# Mutating a minibinder against a bacterial ArsR-type protein

The target is a bacterial protein with an ArsR-type helix-turn-helix domain, a fold known for binding DNA.

Target sequence: MLIDQIKALASDIRMQMLEWLKDPEGNFPPQGHGAPKEIGICMTHLQHKAALSASSTSSHLAILQQAGLVEATRIGKWTYFRRNESALAAFAEQLKREL

The starting design is a 94-residue helical minibinder: SYEAALLELFLMYASAEPGDEDARDEIAFHLETALEWPRYRRAFERLARAFEEGRADELEEAARRRYRRPSRRPSRRPIRRLLRRFRRRFRRRR

Backbone model:
């Protein structure tokens, strides 16, 4: 668990994605479904902001999701990603205890 | 600004590969939904006016700075088509 989260965060772009998702309305253009703070940001907006291919963006988000650091909501054919704040807080606490 | 955020969507639309209708449809969906909100409708009208008056360059540059790696400079023709498409749809007042 902890090592998987550390591995997921060992990437400049994945750290940047998490940083952008702290303020989804300030960092991304508007999107079709729901409030971005509640449902998250669609993959297409993350792709364009990161200037990556669709497959590269999907791979990065899958790594973060597999580690439990982001959560996904699917609506129709679009997937929205948001920070898992409780998991990130728990990760930070565990690091503080063990390091 | 709301204008810069809308222009970002227009630039994404213009930067989609020719023939990639799924990418353009997704971006158009995001635009359509955003324009249900009064603040975005007002920003859309200001943006459309800026394009008509030849004042879009500064807004376009500001929108491009939000990308991590700048894409190719897109043609304004798809953006003008989108502006015309949505302006007629959302100009009515009740």
């Amino acid at each position: 668990m902890l090592i998987d989260q550390i591995k997921a965060l060992a990437s400049d772009i994945r750290m940047q994605m998490l940083e952008w998702l702290k303020d989804p309305e300030g960092n991304f253009p508007p999107q079709g479904h729901g409030a971005p703070k509640e449902i998250g940001i669609c993959m297409t907006h993350l792709q364009h902001k990161a200037a990556l291919s669709a497959s590269s963006t999907s791979s990065h988000l899958a790594i973060l999701q597999q580690a439990g650091l982001v959560e996904a909501t699917r609506i129709g054919k679009w997937t929205y990603f948001r920070r898992n704040e409780s998991a990130l807080a728990a990760f930070a606490e565990q690091l503080k205890r063990e390091l | 600004s709301y204008e810069a955020a809308l222009l970002e969507l227009f630039l994404m639309y213009a930067s989609a590969e020719p023939g990639d209708e799924d990418a353009r449809d997704e971006i158009a969906f995001h635009l359509e939904t955003a324009l249900e909100w009064p603040r975005y409708r007002r920003a859309f009208e200001r943006l459309a006016r800026a394009f008509e008056e030849g004042r879009a360059d500064e807004l376009e540059e500001a929108a491009r700075r939000r990308y991590r790696r700048p894409s190719r400079r897109p043609s304004r023709r798809p953006i003008r088509r989108l502006l015309r498409r949505f302006r007629r749809r959302f100009r009515r007042r009740r």

The target's site spans the mostly looped stretch from Glu25 to His33, Cys42, the helical face of Thr44, His45, His48 and Lys49, and a loop and strand bearing Lys77, Trp78 and Tyr80.

All structures and binding effects here come from computation, not measurement. Each mutant is made from the baseline, the best design so far. The first baseline is the starting design, whose placement on the target is uncertain.

## Mutant 1

In the Glu8Gln, Leu9Phe, His30Trp and Arg68Lys variant, the predicted bond with the target is weaker than in the baseline. Positions 9 and 30 gain aromatic bulk, but neither design docks reliably, so contacts cannot explain the decline.

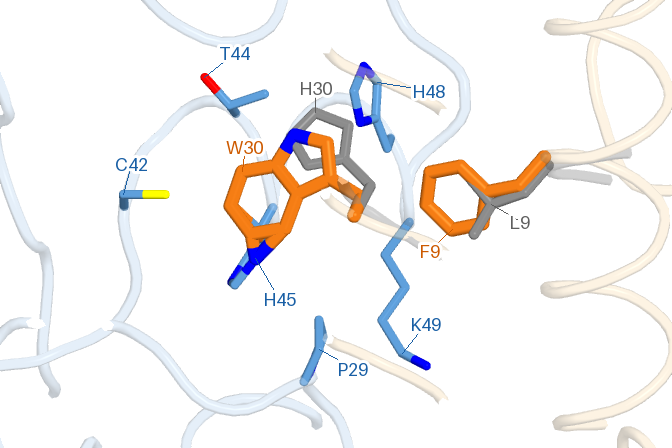
His30Trp and Leu9Phe near target Pro29, His45 and His48, with the old binder overlaid on the new pose, old side chains gray, new ones orange and target residues blue. These views use one predicted model apiece and draw its polar contacts as dashes; the text goes by what most predictions agree on, which may be fewer bonds.

## Mutant 2

Note on Glu8Pro and Arg66Glu: predicted binding goes down. Proline tends to disrupt helices and may do so in the binder's helix 1, while Glu66 reverses a charge in helix 4. With docking unresolved, either could be responsible.

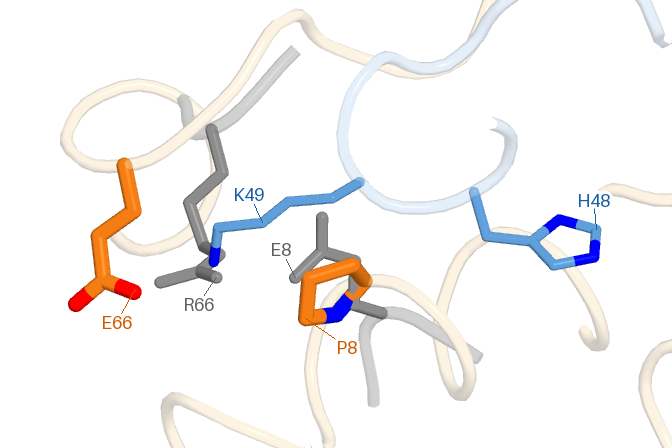
Arg66Glu and Glu8Pro with target His48 and Lys49, the old binder overlaid on the new pose.

## Mutant 3

For binding to the target, Leu9Ile with Phe29Ala is predicted to be detrimental. Isoleucine brings branching close to the backbone of helix 1, and helix 2 loses an aromatic ring. There are no dependable contacts to interpret.

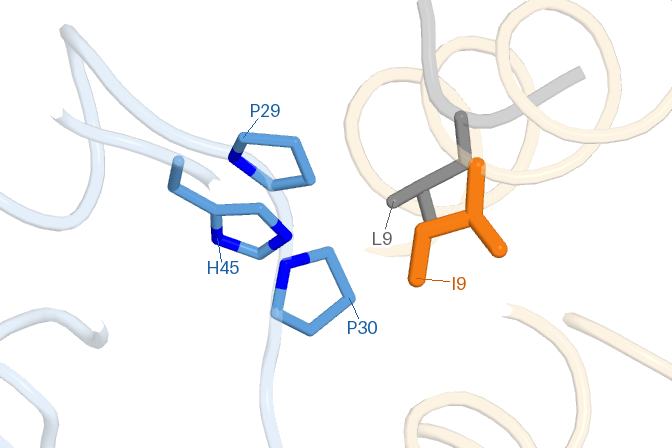
Leu9Ile with target Pro29, Pro30 and His45.

## Mutant 4

In the Arg68Trp and Arg69Tyr variant, the modelled bond is about as strong as in the baseline. Exchanging two positive loop residues for aromatics leaves the binder's placement unsettled, and the baseline stays.

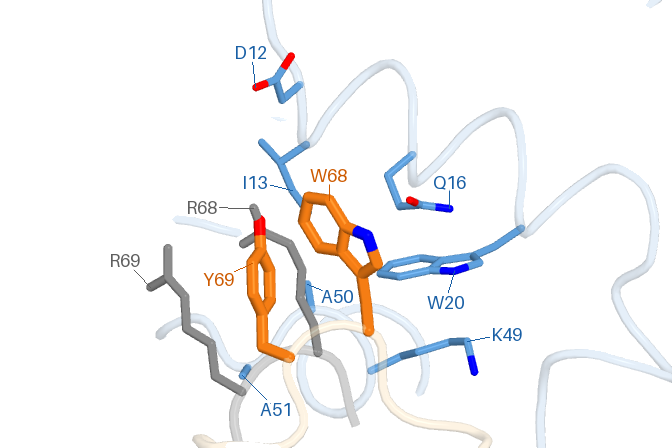
Arg68Trp and Arg69Tyr with target Ile13, Trp20 and Lys49.

## Mutant 5

Note on Glu26Ala and Arg68Ile: computed binding goes down. Charged side chains in helix 2 and the loop become nonpolar, but the pose is too uncertain to show what is lost.

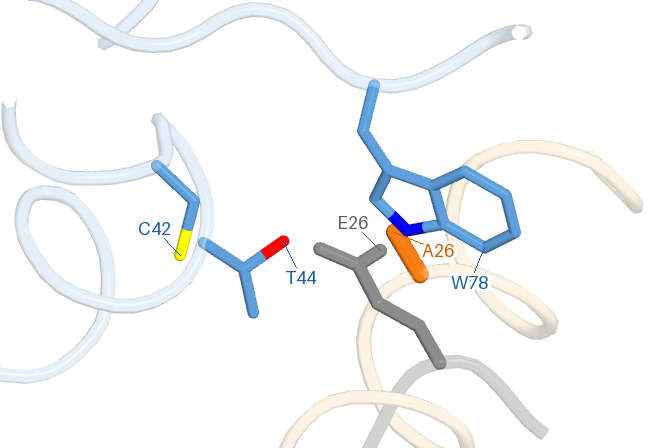
Glu26Ala with target Cys42, Thr44 and Trp78.

## Mutant 6

For binding, the combination of Glu8Arg, Met12Ala, Thr33Gly and Arg66Leu is expected to be detrimental. It alters charge or trims side chains in helices 1, 2 and 4. No clear binding mode emerges to separate these effects.

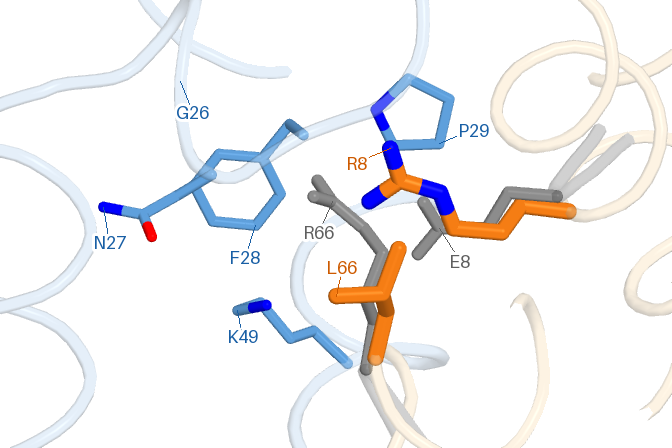
Arg66Leu and Glu8Arg with target Gly26, Asn27, Pro29 and Lys49.

## Mutant 7

In the Ala5Gly and Phe29Leu variant, the predicted bond is weaker than in the baseline. Glycine may loosen helix 1, and leucine lacks phenylalanine's flat face. Both explanations are guesses while the interface is undefined.

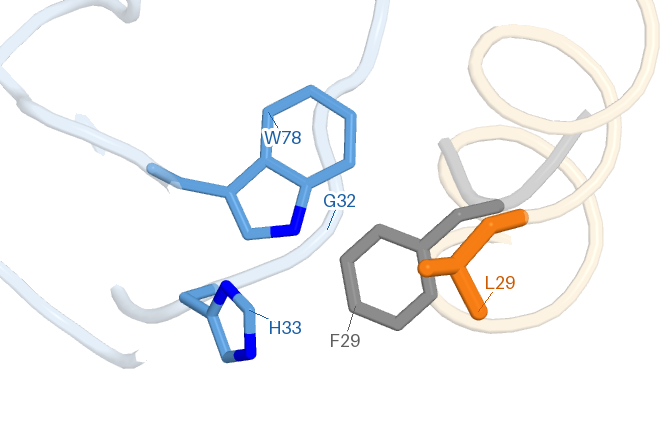
Phe29Leu with target Gly32, His33 and Trp78.

## Mutant 8

Note on Tyr67Asn and Arg69Asn: predicted binding roughly stays put. Smaller polar side chains at the end of helix 4 and in the following loop do not settle the docking, and they are not kept.

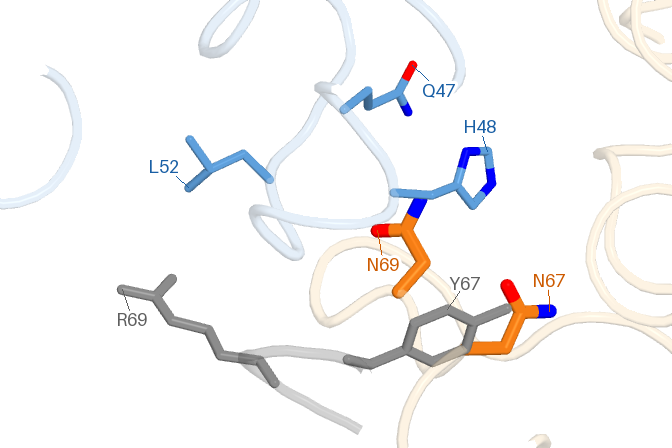
Arg69Asn and Tyr67Asn with target Gln47, His48 and Leu52, the old binder overlaid on the new pose.

## Mutant 9

For binding, Phe29Leu with Thr33Ser is computed to be detrimental. Both shrink side chains in helix 2, again without a trustworthy pose. Every mutant so far that replaces binder Phe29 fares worse, which suggests the ring matters, though it is never changed alone.

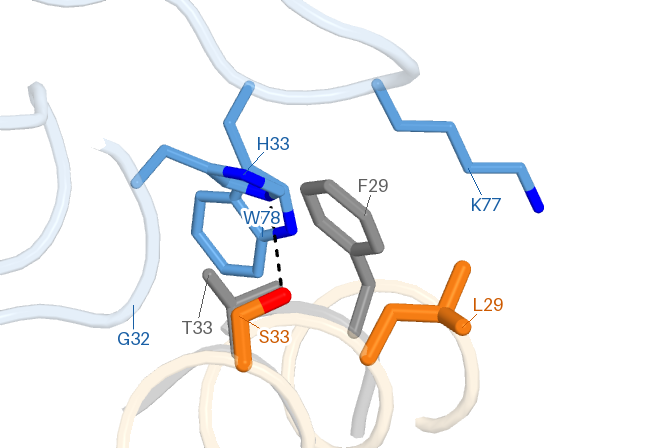
Phe29Leu and Thr33Ser with target Gly32, His33 and Trp78, the old binder overlaid on the new pose.

## Mutant 10

In the Tyr67Phe and Ser71Arg variant, the predicted bond is stronger than in the baseline, and a credible pose appears. Binder Phe67, now without a hydroxyl, rests against target His48, while Arg71 reaches from the loop to hydrogen-bond with the same histidine. An imidazole ring welcomes both aromatic and polar partners, so the two may cooperate. This mutant becomes the baseline.

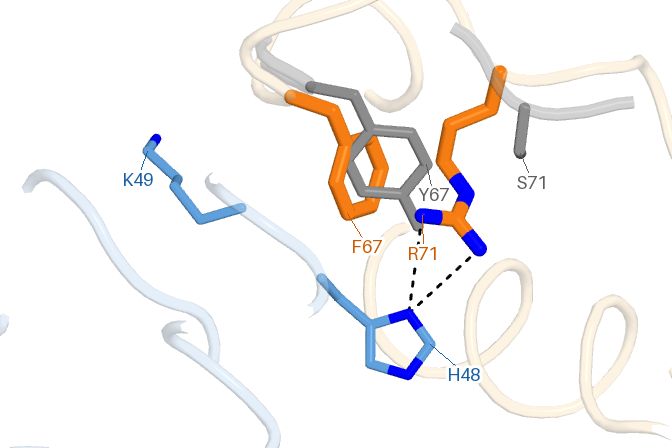
Tyr67Phe and Ser71Arg with target His48 and Lys49.

## Mutant 11

Note on Glu26Gln and His30Asp: modelled binding goes up. In helix 2, Glu26 packs against and hydrogen-bonds to target Thr44 and Trp78, whereas Gln26 gives up those bonds and lies against Cys42 and Trp78. Asp30 keeps the old contact with target Gln31 and the hydrogen bond to the Gly32 backbone, and replaces packing on His45 with a hydrogen bond. A short carboxylate plausibly suits these closely spaced donors.

The pose also shifts. Binder Asp25 gains a salt bridge to target Lys77, Ile27 meets Thr44, and Arg66 hydrogen-bonds to the Glu25 backbone. Binder Phe67 leaves His48, and Arg68 leaves Ile13 and Trp20. The gain may come from this whole rearrangement, and both mutations are carried forward.

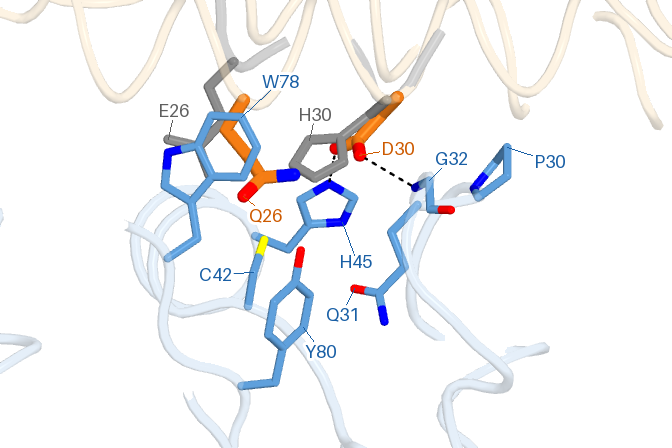
His30Asp and Glu26Gln with target Gln31, Gly32, Cys42, His45 and Trp78.

## Mutant 12

For binding, Ala5Glu with Glu8Asp is predicted to be strongly detrimental. Locally little changes: Ala5 grazes target Pro29 and Pro30, Glu5 lies against Pro30, and Asp8 keeps the contact with Pro29. Farther away, binder Phe67 moves from target Asn27 and Phe28 to His48 and Lys49, Arg71 bonds to His48, and Arg66 loses its bond to the Glu25 backbone. That weakened hold on the target's loop may explain the drop. The baseline stays.

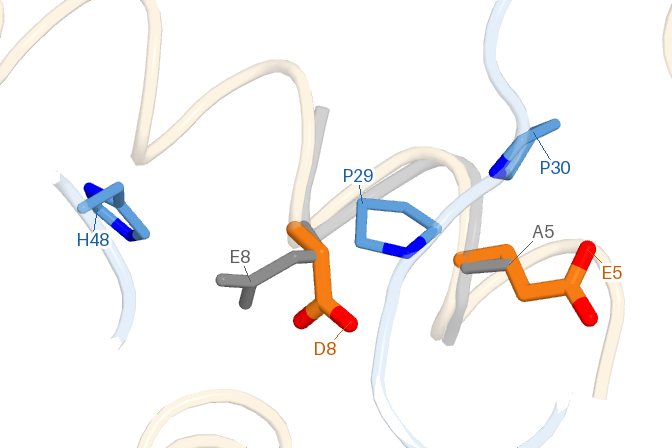
Ala5Glu and Glu8Asp with target Pro29, Pro30 and His48.

## Mutant 13

In the Glu8Asp and Phe67His variant, the computed bond is weaker than in the baseline. Asp8 still touches target Pro29. Binder Phe67 covers target Asn27, Phe28 and Pro29 and bonds through its backbone to Lys49, but the more polar His67 instead packs and hydrogen-bonds with His48. Binder Arg68 returns to Ile13 and Trp20, while Arg66 loses its bonds to the Glu25 and Gly26 backbone. Both Asp8 mutants thus loosen the same region, making aspartate, a poor helix former, a suspect. Neither mutation is kept.

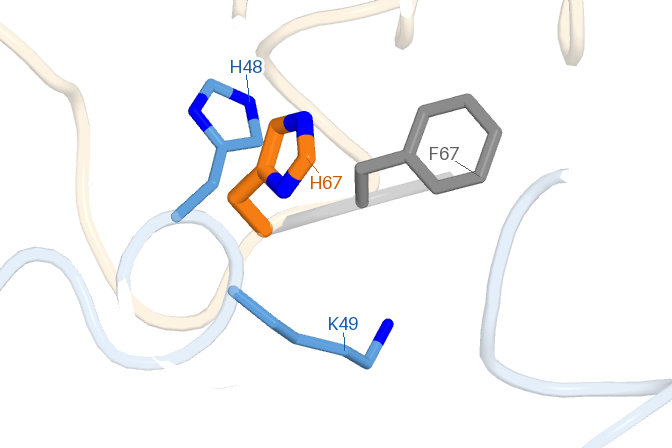
Phe67His with target His48 and Lys49, the old binder overlaid on the new pose.

## Mutant 14

Note on Ala5Glu, Thr33Ser and Arg68Gly: predicted binding goes up. Glu5 turns alanine's glancing touch into packing on target Pro30, presumably through its methylene groups. Ser33 has less contact with target Gly32 than threonine does, and position 68 only brushes Lys49 before and after. No single mutation can take the credit, but Glu5 is evidently tolerated here, adding to the suspicion of Asp8 in mutant 12. All three join the baseline.

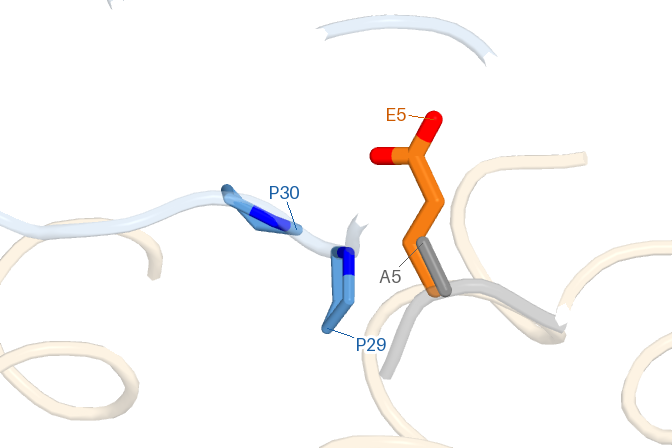
Ala5Glu with target Pro29 and Pro30.

## Mutant 15

For binding, the set Asp25Glu, Glu36Arg, Trp37Arg and Arg93Ala is predicted to be beneficial. Binder Glu25, one methylene longer than aspartate, preserves the salt bridge to target Lys77 and also packs against Trp78. Positions 36, 37 and 93 have no lasting target contact in either form. The extra reach at 25 is the most visible explanation, though the others could act through fold or charge. All four are carried forward.

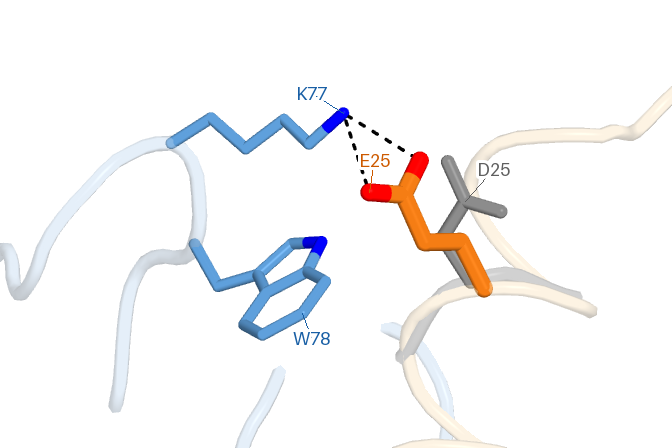
Asp25Glu with target Lys77 and Trp78.

## Mutant 16

In the Glu8Ala and Leu59Ile variant, the modelled bond is about as strong as in the baseline. Ala8 still contacts target Pro29, suggesting that this position needs no charge, and position 59 in helix 4 remains outside the interface. Binder Arg71 gains contact with target Ser53, while Phe67 loses its backbone bond to Lys49. The baseline stays.

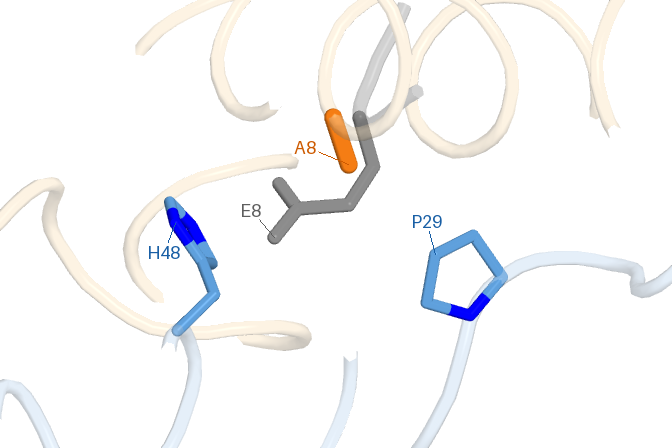
Glu8Ala with target Pro29 and His48.

## The resulting design

Mutant 15 is the best overall, with a confidently modelled interface and far better predicted binding than the start. It combines the mutations of mutants 10, 11, 14 and 15.

Final sequence: SYEAELLELFLMYASAEPGDEDAREQIAFDLESALRRPRYRRAFERLARAFEEGRADELEEAARRRFGRPRRRPSRRPIRRLLRRFRRRFRRAR

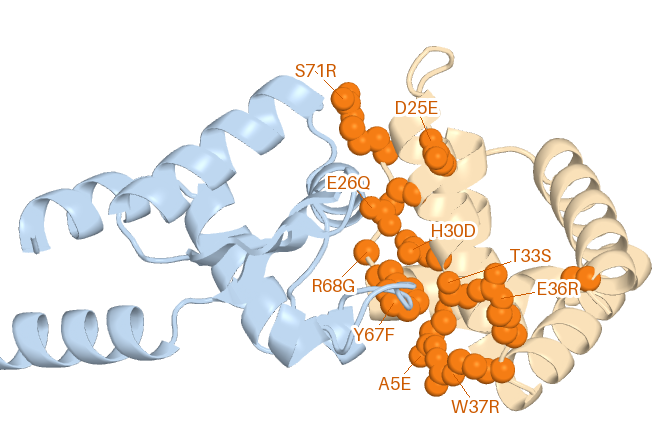
The final complex, with the target pale blue, the binder pale orange and side chains that differ from the start as orange spheres.

## What this target wants

The predictions favor covering the target's Pro29 and Pro30 with nonpolar surface, supplied by binder Leu9, Met12 and Tyr40 and probably the carbon stems of Glu5 and Glu8. Met12 also reaches target His45 and His48.

In helix 2, they favor a long acid at 25 for target Lys77 and Trp78, glutamine at 26 against Cys42 and Trp78, and hydrophobic Ile27 against Thr44. Binder Phe29 lays a ring against target Gly32, His33 and Trp78, while Asp30 hydrogen-bonds to His45 and the Gly32 backbone.

In helix 4, they favor Arg66 bonding to the backbone of target Glu25 and Gly26, and a nonpolar ring at 67 across Asn27, Phe28 and Pro29. Contacts with target Ile13 and Trp20, and binder Arg71's bond to His48, appear dispensable.

The predictions argue against aspartate or proline at binder position 8, smaller residues at 29, histidine at 67 and replacing Arg66. Each was tried only alongside other mutations, so these cautions remain inferences.